Student: The target is a HicB-like antitoxin of a toxin-antitoxin system, with this sequence: MSRYSMIIQWSDEDQLFLVTIPEFSDRVIMPCTHGKTREDAIRSGEEVIEMYLEAWQAEGESIPEPSTLQIA

The starting binder is a nanobody: EVQLVESGGGLVQAGGSLRLSCAASGFTFSDYPMGWYRQAPGKQRVVVAGIFLGGPTNYPDSVKGRFTISRDNAKNTVYLQMNSLKPEDTAVYYCAKGLGPGDLSYHWGQGTQVTVSS

The two are predicted to dock like this:
Amino acid sequence: MSRYSMIIQWSDEDQLFLVTIPEFSDRVIMPCTHGKTREDAIRSGEEVIEMYLEAWQAEGESIPEPSTLQIA
Amino acid sequence: EVQLVESGGGLVQAGGSLRLSCAASGFTFSDYPMGWYRQAPGKQRVVVAGIFLGGPTNYPDSVKGRFTISRDNAKNTVYLQMNSLKPEDTAVYYCAKGLGPGDLSYHWGQGTQVTVSS
């Protein structure tokens, strides 16, 4: 289970739920995936996270750190 | 088979413009986000433009206002208009197909070299 954030937003233009993973935003085109239902979008987002982490590990690239809750 | 073929790179003086093209085949082009990445020698590949199915676009601050991504779904082609080019824009530019539900295959083109001389 990954600890990365997801932002799920409806797009009237696309008629889809769009997925953004903020921790990946400077390395990956955002929105990075989508779904016709909110559930599909969440599932696709989890798959995308796993795929990028696997690819970056295989190529020896840095891994973005998950965001944490705000702590003063 | 998914194919992405970039073209339009070359040598250009600072302040100049180039238009990159990417011809796509082997998938339903209109169903996928598309984007452009670049990689300078010794650097990580980073995103410089993205365009979603219905046309929403995004850019990092370093190129915003200078680069414009567009797509023509009838021609299965994505473009990158690069204006006001700077030497730091020198890199290999790659076209990329985004991901979707049930399709987690990554695809990148061969890349096209852009060299900006001062």
């Amino acid at each position: 289970m990954s600890r990365y954030s997801m932002i799920i937003q409806w797009s009237d233009e696309d008629q889809l739920f769009l997925v953004t993973i903020p921790e990946f935003s400077d390395r990956v085109i955002m929105p990075c995936t989508h779904g016709k239902t909110r559930e599909d979008a969440i599932r696709s987002g989890e798959e995308v996270i796993e795929m990028y982490l696997e690819a970056w590990q295989a190529e020896g690239e840095s891994i973005p750190e998950p965001s944490t809750l705000q702590i003063a | 088979e998914v194919q992405l073929v970039e073209s339009g790179g070359g040598l250009v003086q600072a302040g100049g413009s180039l238009r990159l093209s990417c011809a796509a085949s082997g998938f339903t082009f209109s169903d996928y986000p598309m984007g452009w990445y670049r990689q300078a020698p010794g650097k990580q590949r980073v995103v410089v433009a993205g365009i979603f199915l219905g046309g929403p676009t995004n850019y990092p601050d370093s190129v915003k206002g200078r680069f414009t991504i567009s797509r023509d779904n009838a021609k299965n082609t994505v473009y990158l208009q690069m204006n006001s080019l700077k030497p730091e824009d020198t890199a290999v530019y790659y076209c990329a197909k985004g991901l979707g539900p049930g399709d987690l295959s990554y695809h990148w083109g061969q890349g096209t070299q852009v060299t900006v001389s001062s």

How does it sit on the target?

Tutor: The prediction cannot place it with any confidence. Every structure and binding effect we discuss comes from computation, not measurement. Residues are numbered sequentially along each chain, not by an antibody scheme.

Student: Would the P56S mutant bind better or worse than the starting design?

Tutor: Neither; it is predicted to bind about the same. Serine replaces a rigid proline in CDR2 with a small polar residue, but neither version has a reliable pose, so there are no contacts to compare. The start remains the running best.

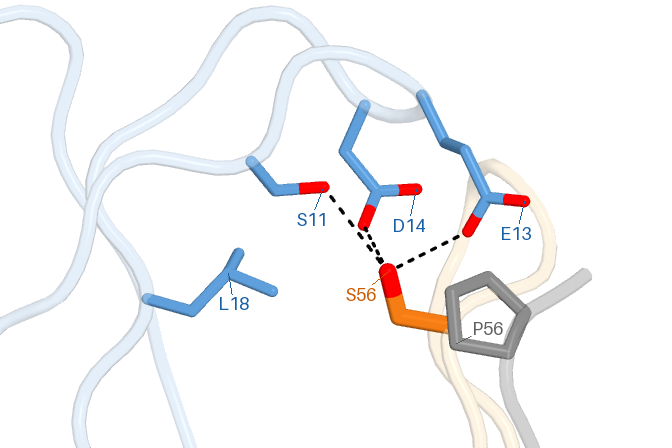
P56S, with the old side chain in gray, the new one in orange, and target residues S11, E13, D14 and L18 in blue. Only one of the repeated predictions is pictured each time, with dashes for its possible hydrogen bonds; the discussion ignores those that don't recur across predictions.

Student: Does P56D improve binding?

Tutor: No, it is roughly neutral in the prediction. A negative charge at the same spot still leaves the placement uncertain, so proline stays.

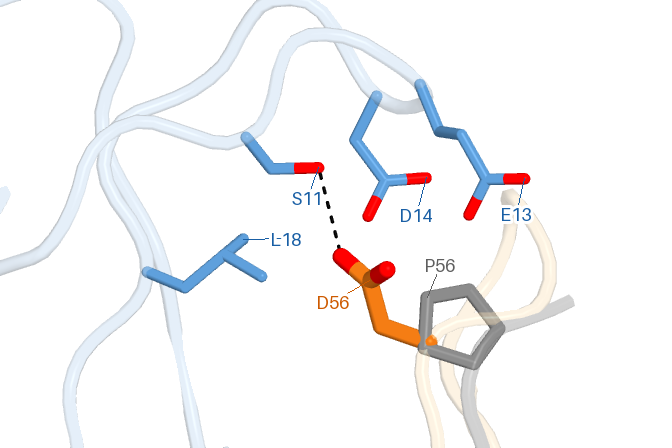
P56D with target residues S11, E13, D14 and L18.

Student: Explain what Y106I does to binding.

Tutor: It enhances predicted binding. The nanobody now takes a definite pose, with I106 in CDR3 resting against the target's Y52. A compact hydrophobic side chain may fit beside that ring more easily than a second tyrosine. This mutant becomes the running best.

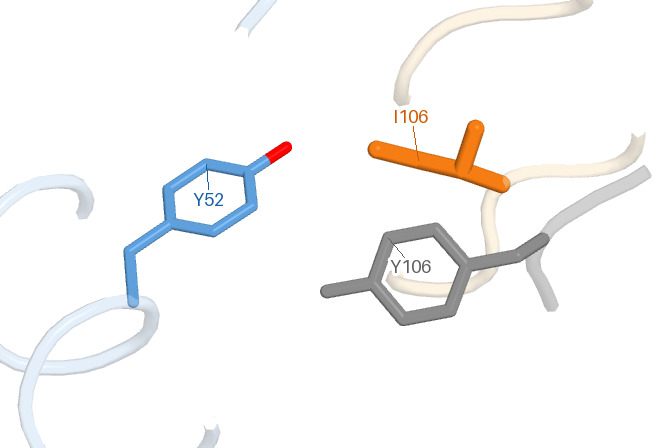
Y106I beside target Y52, with the old binder laid onto the new pose.

Student: Would G50E bind better or worse than the running best?

Tutor: Far worse, by prediction. G50 in CDR2 just grazes the target's I29 and M30, and with glutamate the pose becomes unreliable. There is probably little room for a long, charged side chain against those hydrophobic residues.

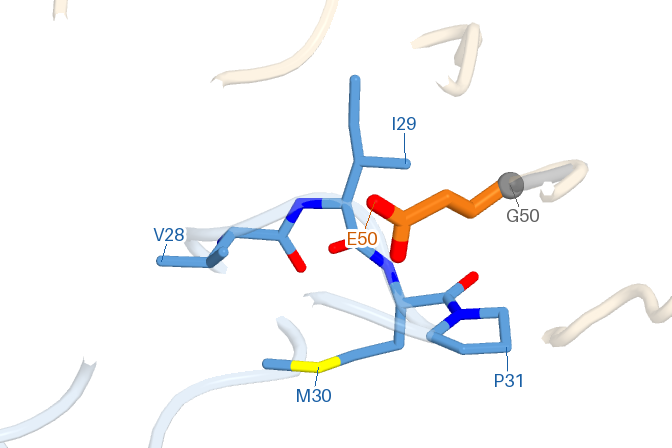
G50E laid onto the earlier pose, with target V28, I29, M30 and P31.

Student: Does F52A improve binding?

Tutor: No, it makes predicted binding worse. The binder's F52, in CDR2, lies against the target's D14, L18, P31 and H34. The alanine mutant cannot be placed confidently, which suggests that the ring helps anchor the loop.

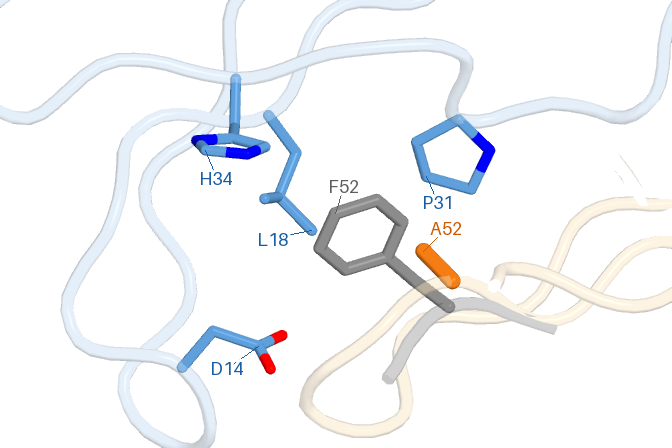
F52A laid onto the earlier pose, with target D14, L18, P31 and H34.

Student: What does M34L/G50L/I51F do to binding?

Tutor: It greatly impairs computed binding. M34 in CDR1 brushes the target's I29, while G50 and I51 in CDR2 lightly touch both I29 and M30. The mutant has no dependable pose. Extra bulk may crowd this patch or disturb the nanobody's core, but no single mutation can be blamed.

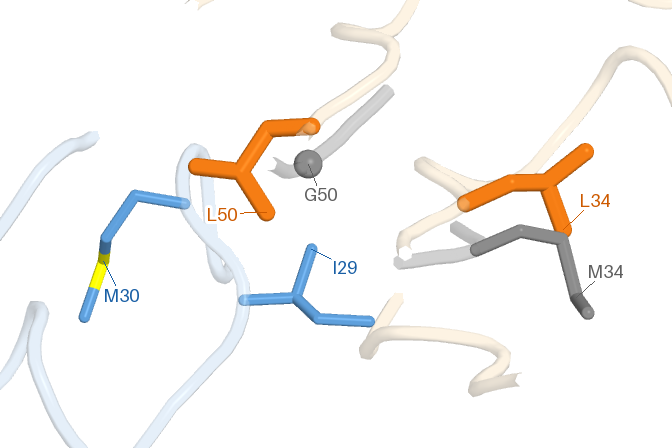
G50L and M34L with target I29 and M30.

Student: Would P33I bind better or worse than the running best?

Tutor: Worse, according to the prediction. P33 in CDR1 makes only glancing contact with the target's I29 and P31, yet isoleucine leaves the placement in doubt. Such light contacts explain little; proline may matter for the shape of the loop.

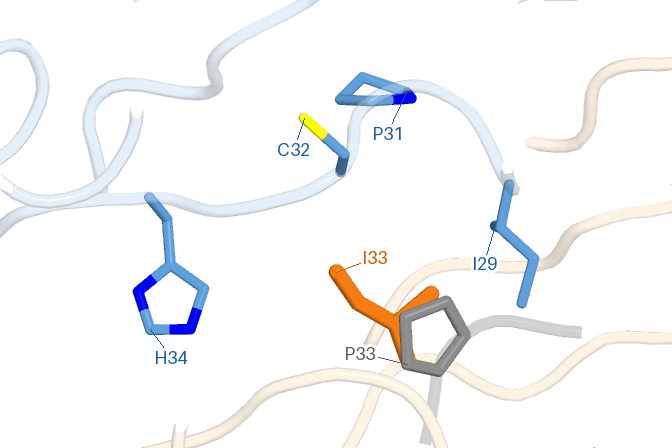
P33I with target I29, P31, C32 and H34.

Student: Does P56V improve binding?

Tutor: Yes, predicted binding improves. The binder's P56 rests on the target's L18, and valine keeps that contact while also reaching P31. Its branched, nonpolar side chain seems to cover this patch more fully. Serine and aspartate appear here only in a binder with no settled pose, so they are not a direct comparison. P56V joins Y106I in the running best.

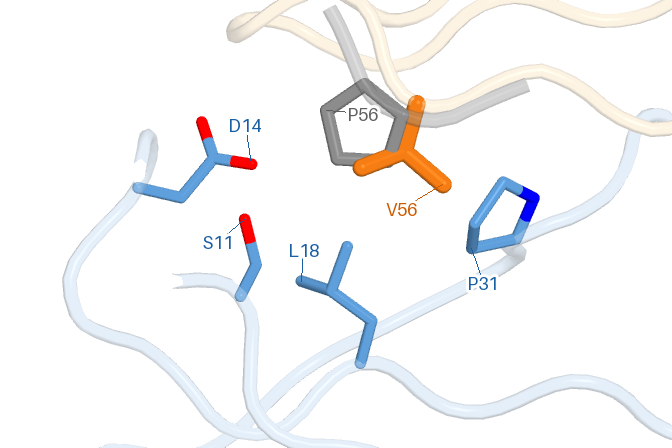
P56V with target S11, D14, L18 and P31.

Student: Explain what F52Y does to binding.

Tutor: It enhances modelled binding. The ring still lies against the target's L18, P31 and H34, gives up D14 and gains T33. Tyrosine also forms hydrogen bonds to the T33 backbone and to H34, so its hydroxyl plausibly adds a polar anchor to a ring that already fits.

Contacts shift elsewhere too. The binder's Y37 gains a hydrogen bond to the backbone of target I29, and its L99 now meets target V48 and M51, while its L104 eases away from M51. F52Y is carried forward.

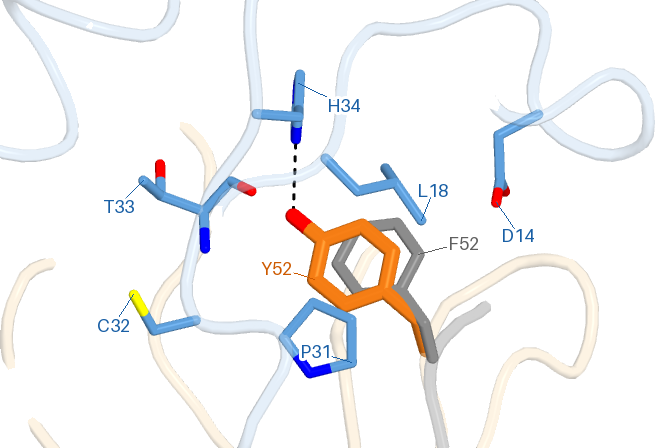
F52Y with target D14, L18, P31, C32, T33 and H34.

Student: Would Y52Q in the binder be better or worse than the running best?

Tutor: It is predicted to bind far worse. Tyrosine's fit against the target's L18, P31, T33 and H34 gives way to an uncertain pose. Glutamine can form hydrogen bonds, but probably lacks the reach and flat surface needed here.

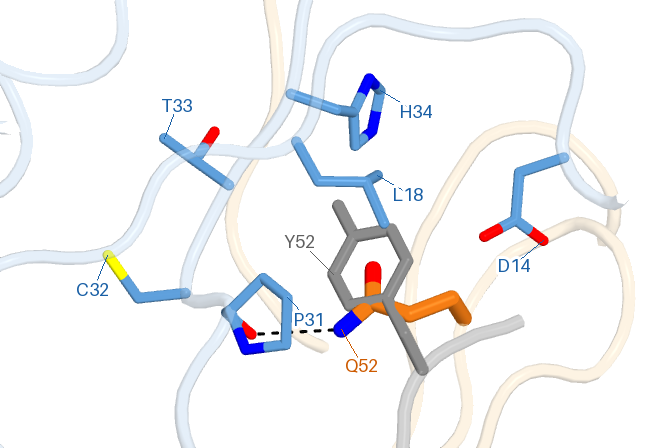
Binder Y52Q with target L18, P31, T33 and H34.

Student: Does the binder mutation Y52G improve binding?

Tutor: No, computed binding is much worse. Glycine removes both the ring and the hydroxyl that address the target's T33 and H34, and no clear pose remains. It may also loosen CDR2.

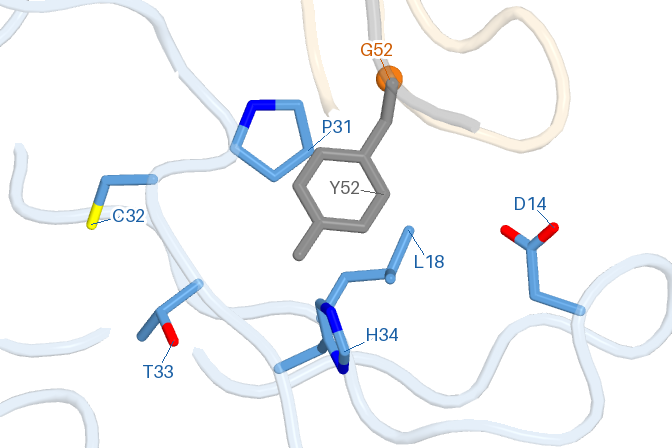
Binder Y52G with target L18, P31, T33 and H34.

Student: What does Y52K in the binder do?

Tutor: It severely impairs predicted binding, and the nanobody loses its defined placement. Lysine is long, but a flexible, charged chain is presumably a poor substitute for a ring lying on the target's L18 and P31.

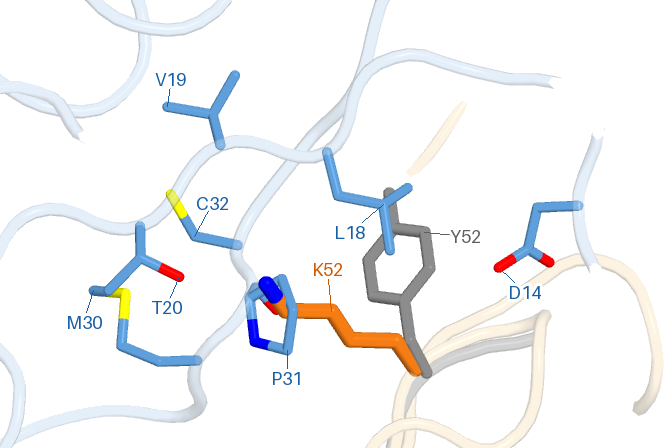
Binder Y52K laid onto the earlier pose, with target D14, L18, M30 and P31.

Student: Would the binder's Y52I mutant do better or worse than the running best?

Tutor: Far worse in the prediction, with no trustworthy pose. Isoleucine is hydrophobic, but it is shorter than tyrosine and its side chain cannot hydrogen-bond to the target's T33 or H34. Hydrophobicity alone seems insufficient.

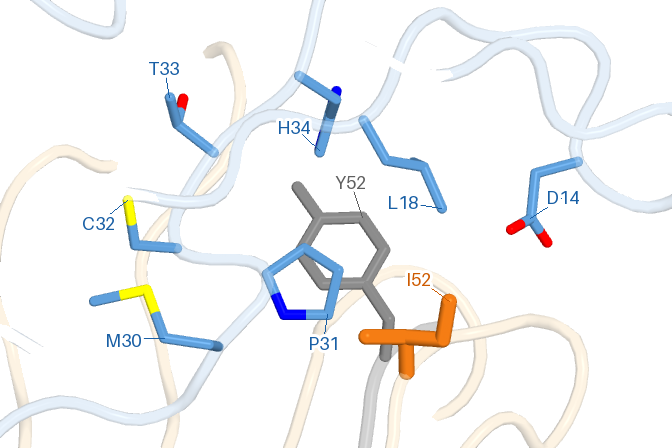
Binder Y52I with target L18, M30, P31, T33 and H34.

Student: Does G35N improve binding?

Tutor: No, it is expected to make binding much worse. G35 in CDR1 only skims the target's I29, and asparagine leaves the pose unresolved. As at binder position 50, glycine may be valuable for the space it leaves.

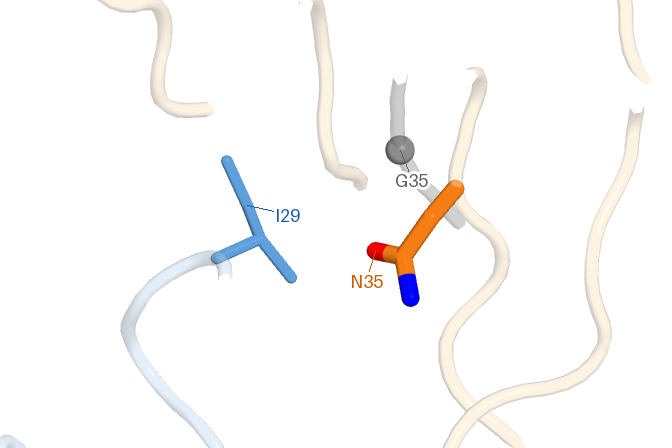
G35N with target I29.

Student: Explain what N58P does to binding.

Tutor: It sharply impairs modelled binding. N58 in CDR2 leans on the target's M30, whereas the proline mutant has no convincing placement. Proline restricts the backbone and lacks an amide hydrogen, so it may distort this stretch as well as alter the contact.

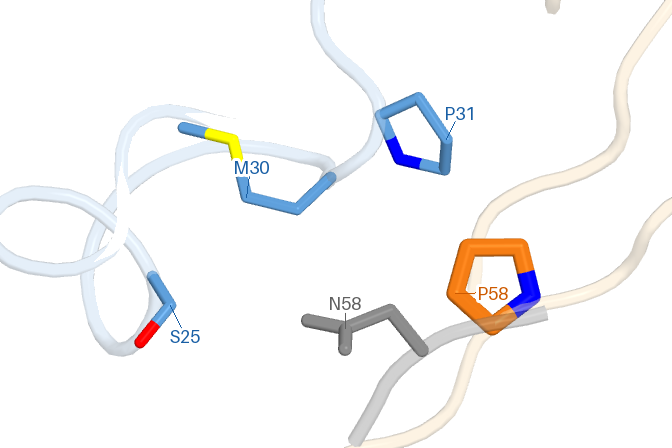
N58P with target S25, M30 and P31.

Student: Would Y52L in the binder be better or worse than the running best?

Tutor: Predicted binding is far worse. Leucine yields no reliable pose in place of tyrosine's packing and hydrogen bonds around the target's T33 and H34. Taken together, the mutants here suggest a need for an aromatic ring, with the hydroxyl a further benefit.

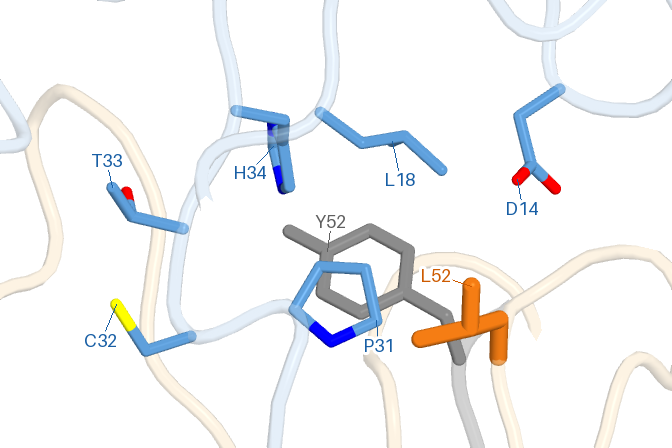
Binder Y52L with target L18, P31, T33 and H34.

Student: Does L99Y/L104S/I106V improve binding?

Tutor: Yes, the prediction improves, and all three CDR3 mutations are kept. The binder's L99 contacts the target's V48, M51 and Y52, and Y99 retains V48 and M51. The binder's S104, like the leucine before it, only grazes M51, and V106 takes over from isoleucine against target Y52. A broad ring may suit the helix surface, and serine may suit a position that is hardly engaged. Still, the contacts show no obvious gain, and the credit cannot be divided among the three.

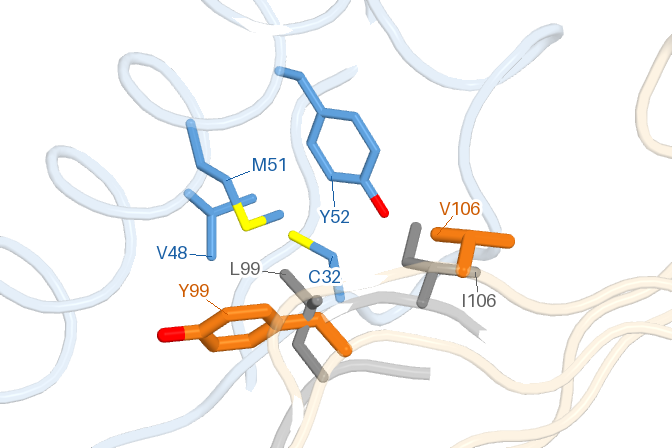
L99Y and I106V with target C32, V48, M51 and Y52.

Student: Which design is best overall?

Tutor: The one carrying F52Y/P56V/L99Y/L104S/Y106V relative to the start. It is predicted to bind far better than the starting design, though its modelled interface is only moderately confident.

Its sequence is: EVQLVESGGGLVQAGGSLRLSCAASGFTFSDYPMGWYRQAPGKQRVVVAGIYLGGVTNYPDSVKGRFTISRDNAKNTVYLQMNSLKPEDTAVYYCAKGYGPGDSSVHWGQGTQVTVSS

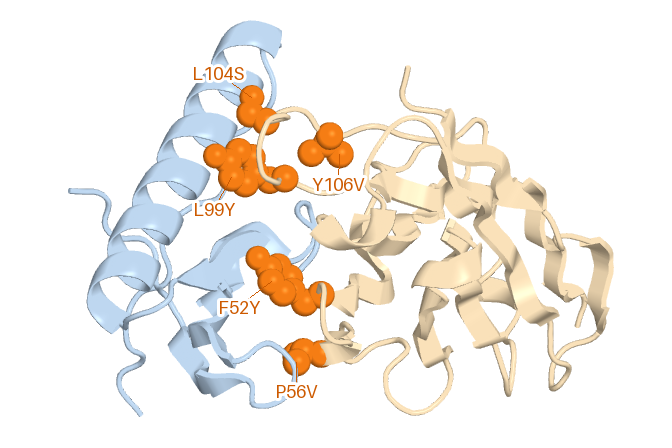
The whole final complex, with the target in pale blue, the binder in pale orange, and side chains that differ from the start as orange spheres.

Student: What does this target want from a binder?

Tutor: The predictions favor an aromatic ring at binder position 52, preferably tyrosine. In the final model it covers the target's L18 and the stretch from P31 to H34, and hydrogen-bonds to H34. Beside it, a small hydrophobic residue, V56, shares L18 and P31, while the backbone of binder G54 hydrogen-bonds to target D14.

The target's loop from D26 to M30 is held largely by the nanobody framework. Binder Y37 lies against R27 and I29 and hydrogen-bonds to the R27 backbone. Binder V47 contacts D26 through I29 and makes a backbone hydrogen bond with D26, and N58 in CDR2 supports target M30. In CDR3, the favored combination puts tyrosine at 99 against the target's V48 and M51, serine at 104, and a compact branched side chain at 106 against target Y52.

The predictions favor keeping the binder's glycines at 35 and 50, next to target I29, along with its proline at 33. They disfavor larger side chains at those glycines, proline at 58, and every non-aromatic residue tried at binder position 52.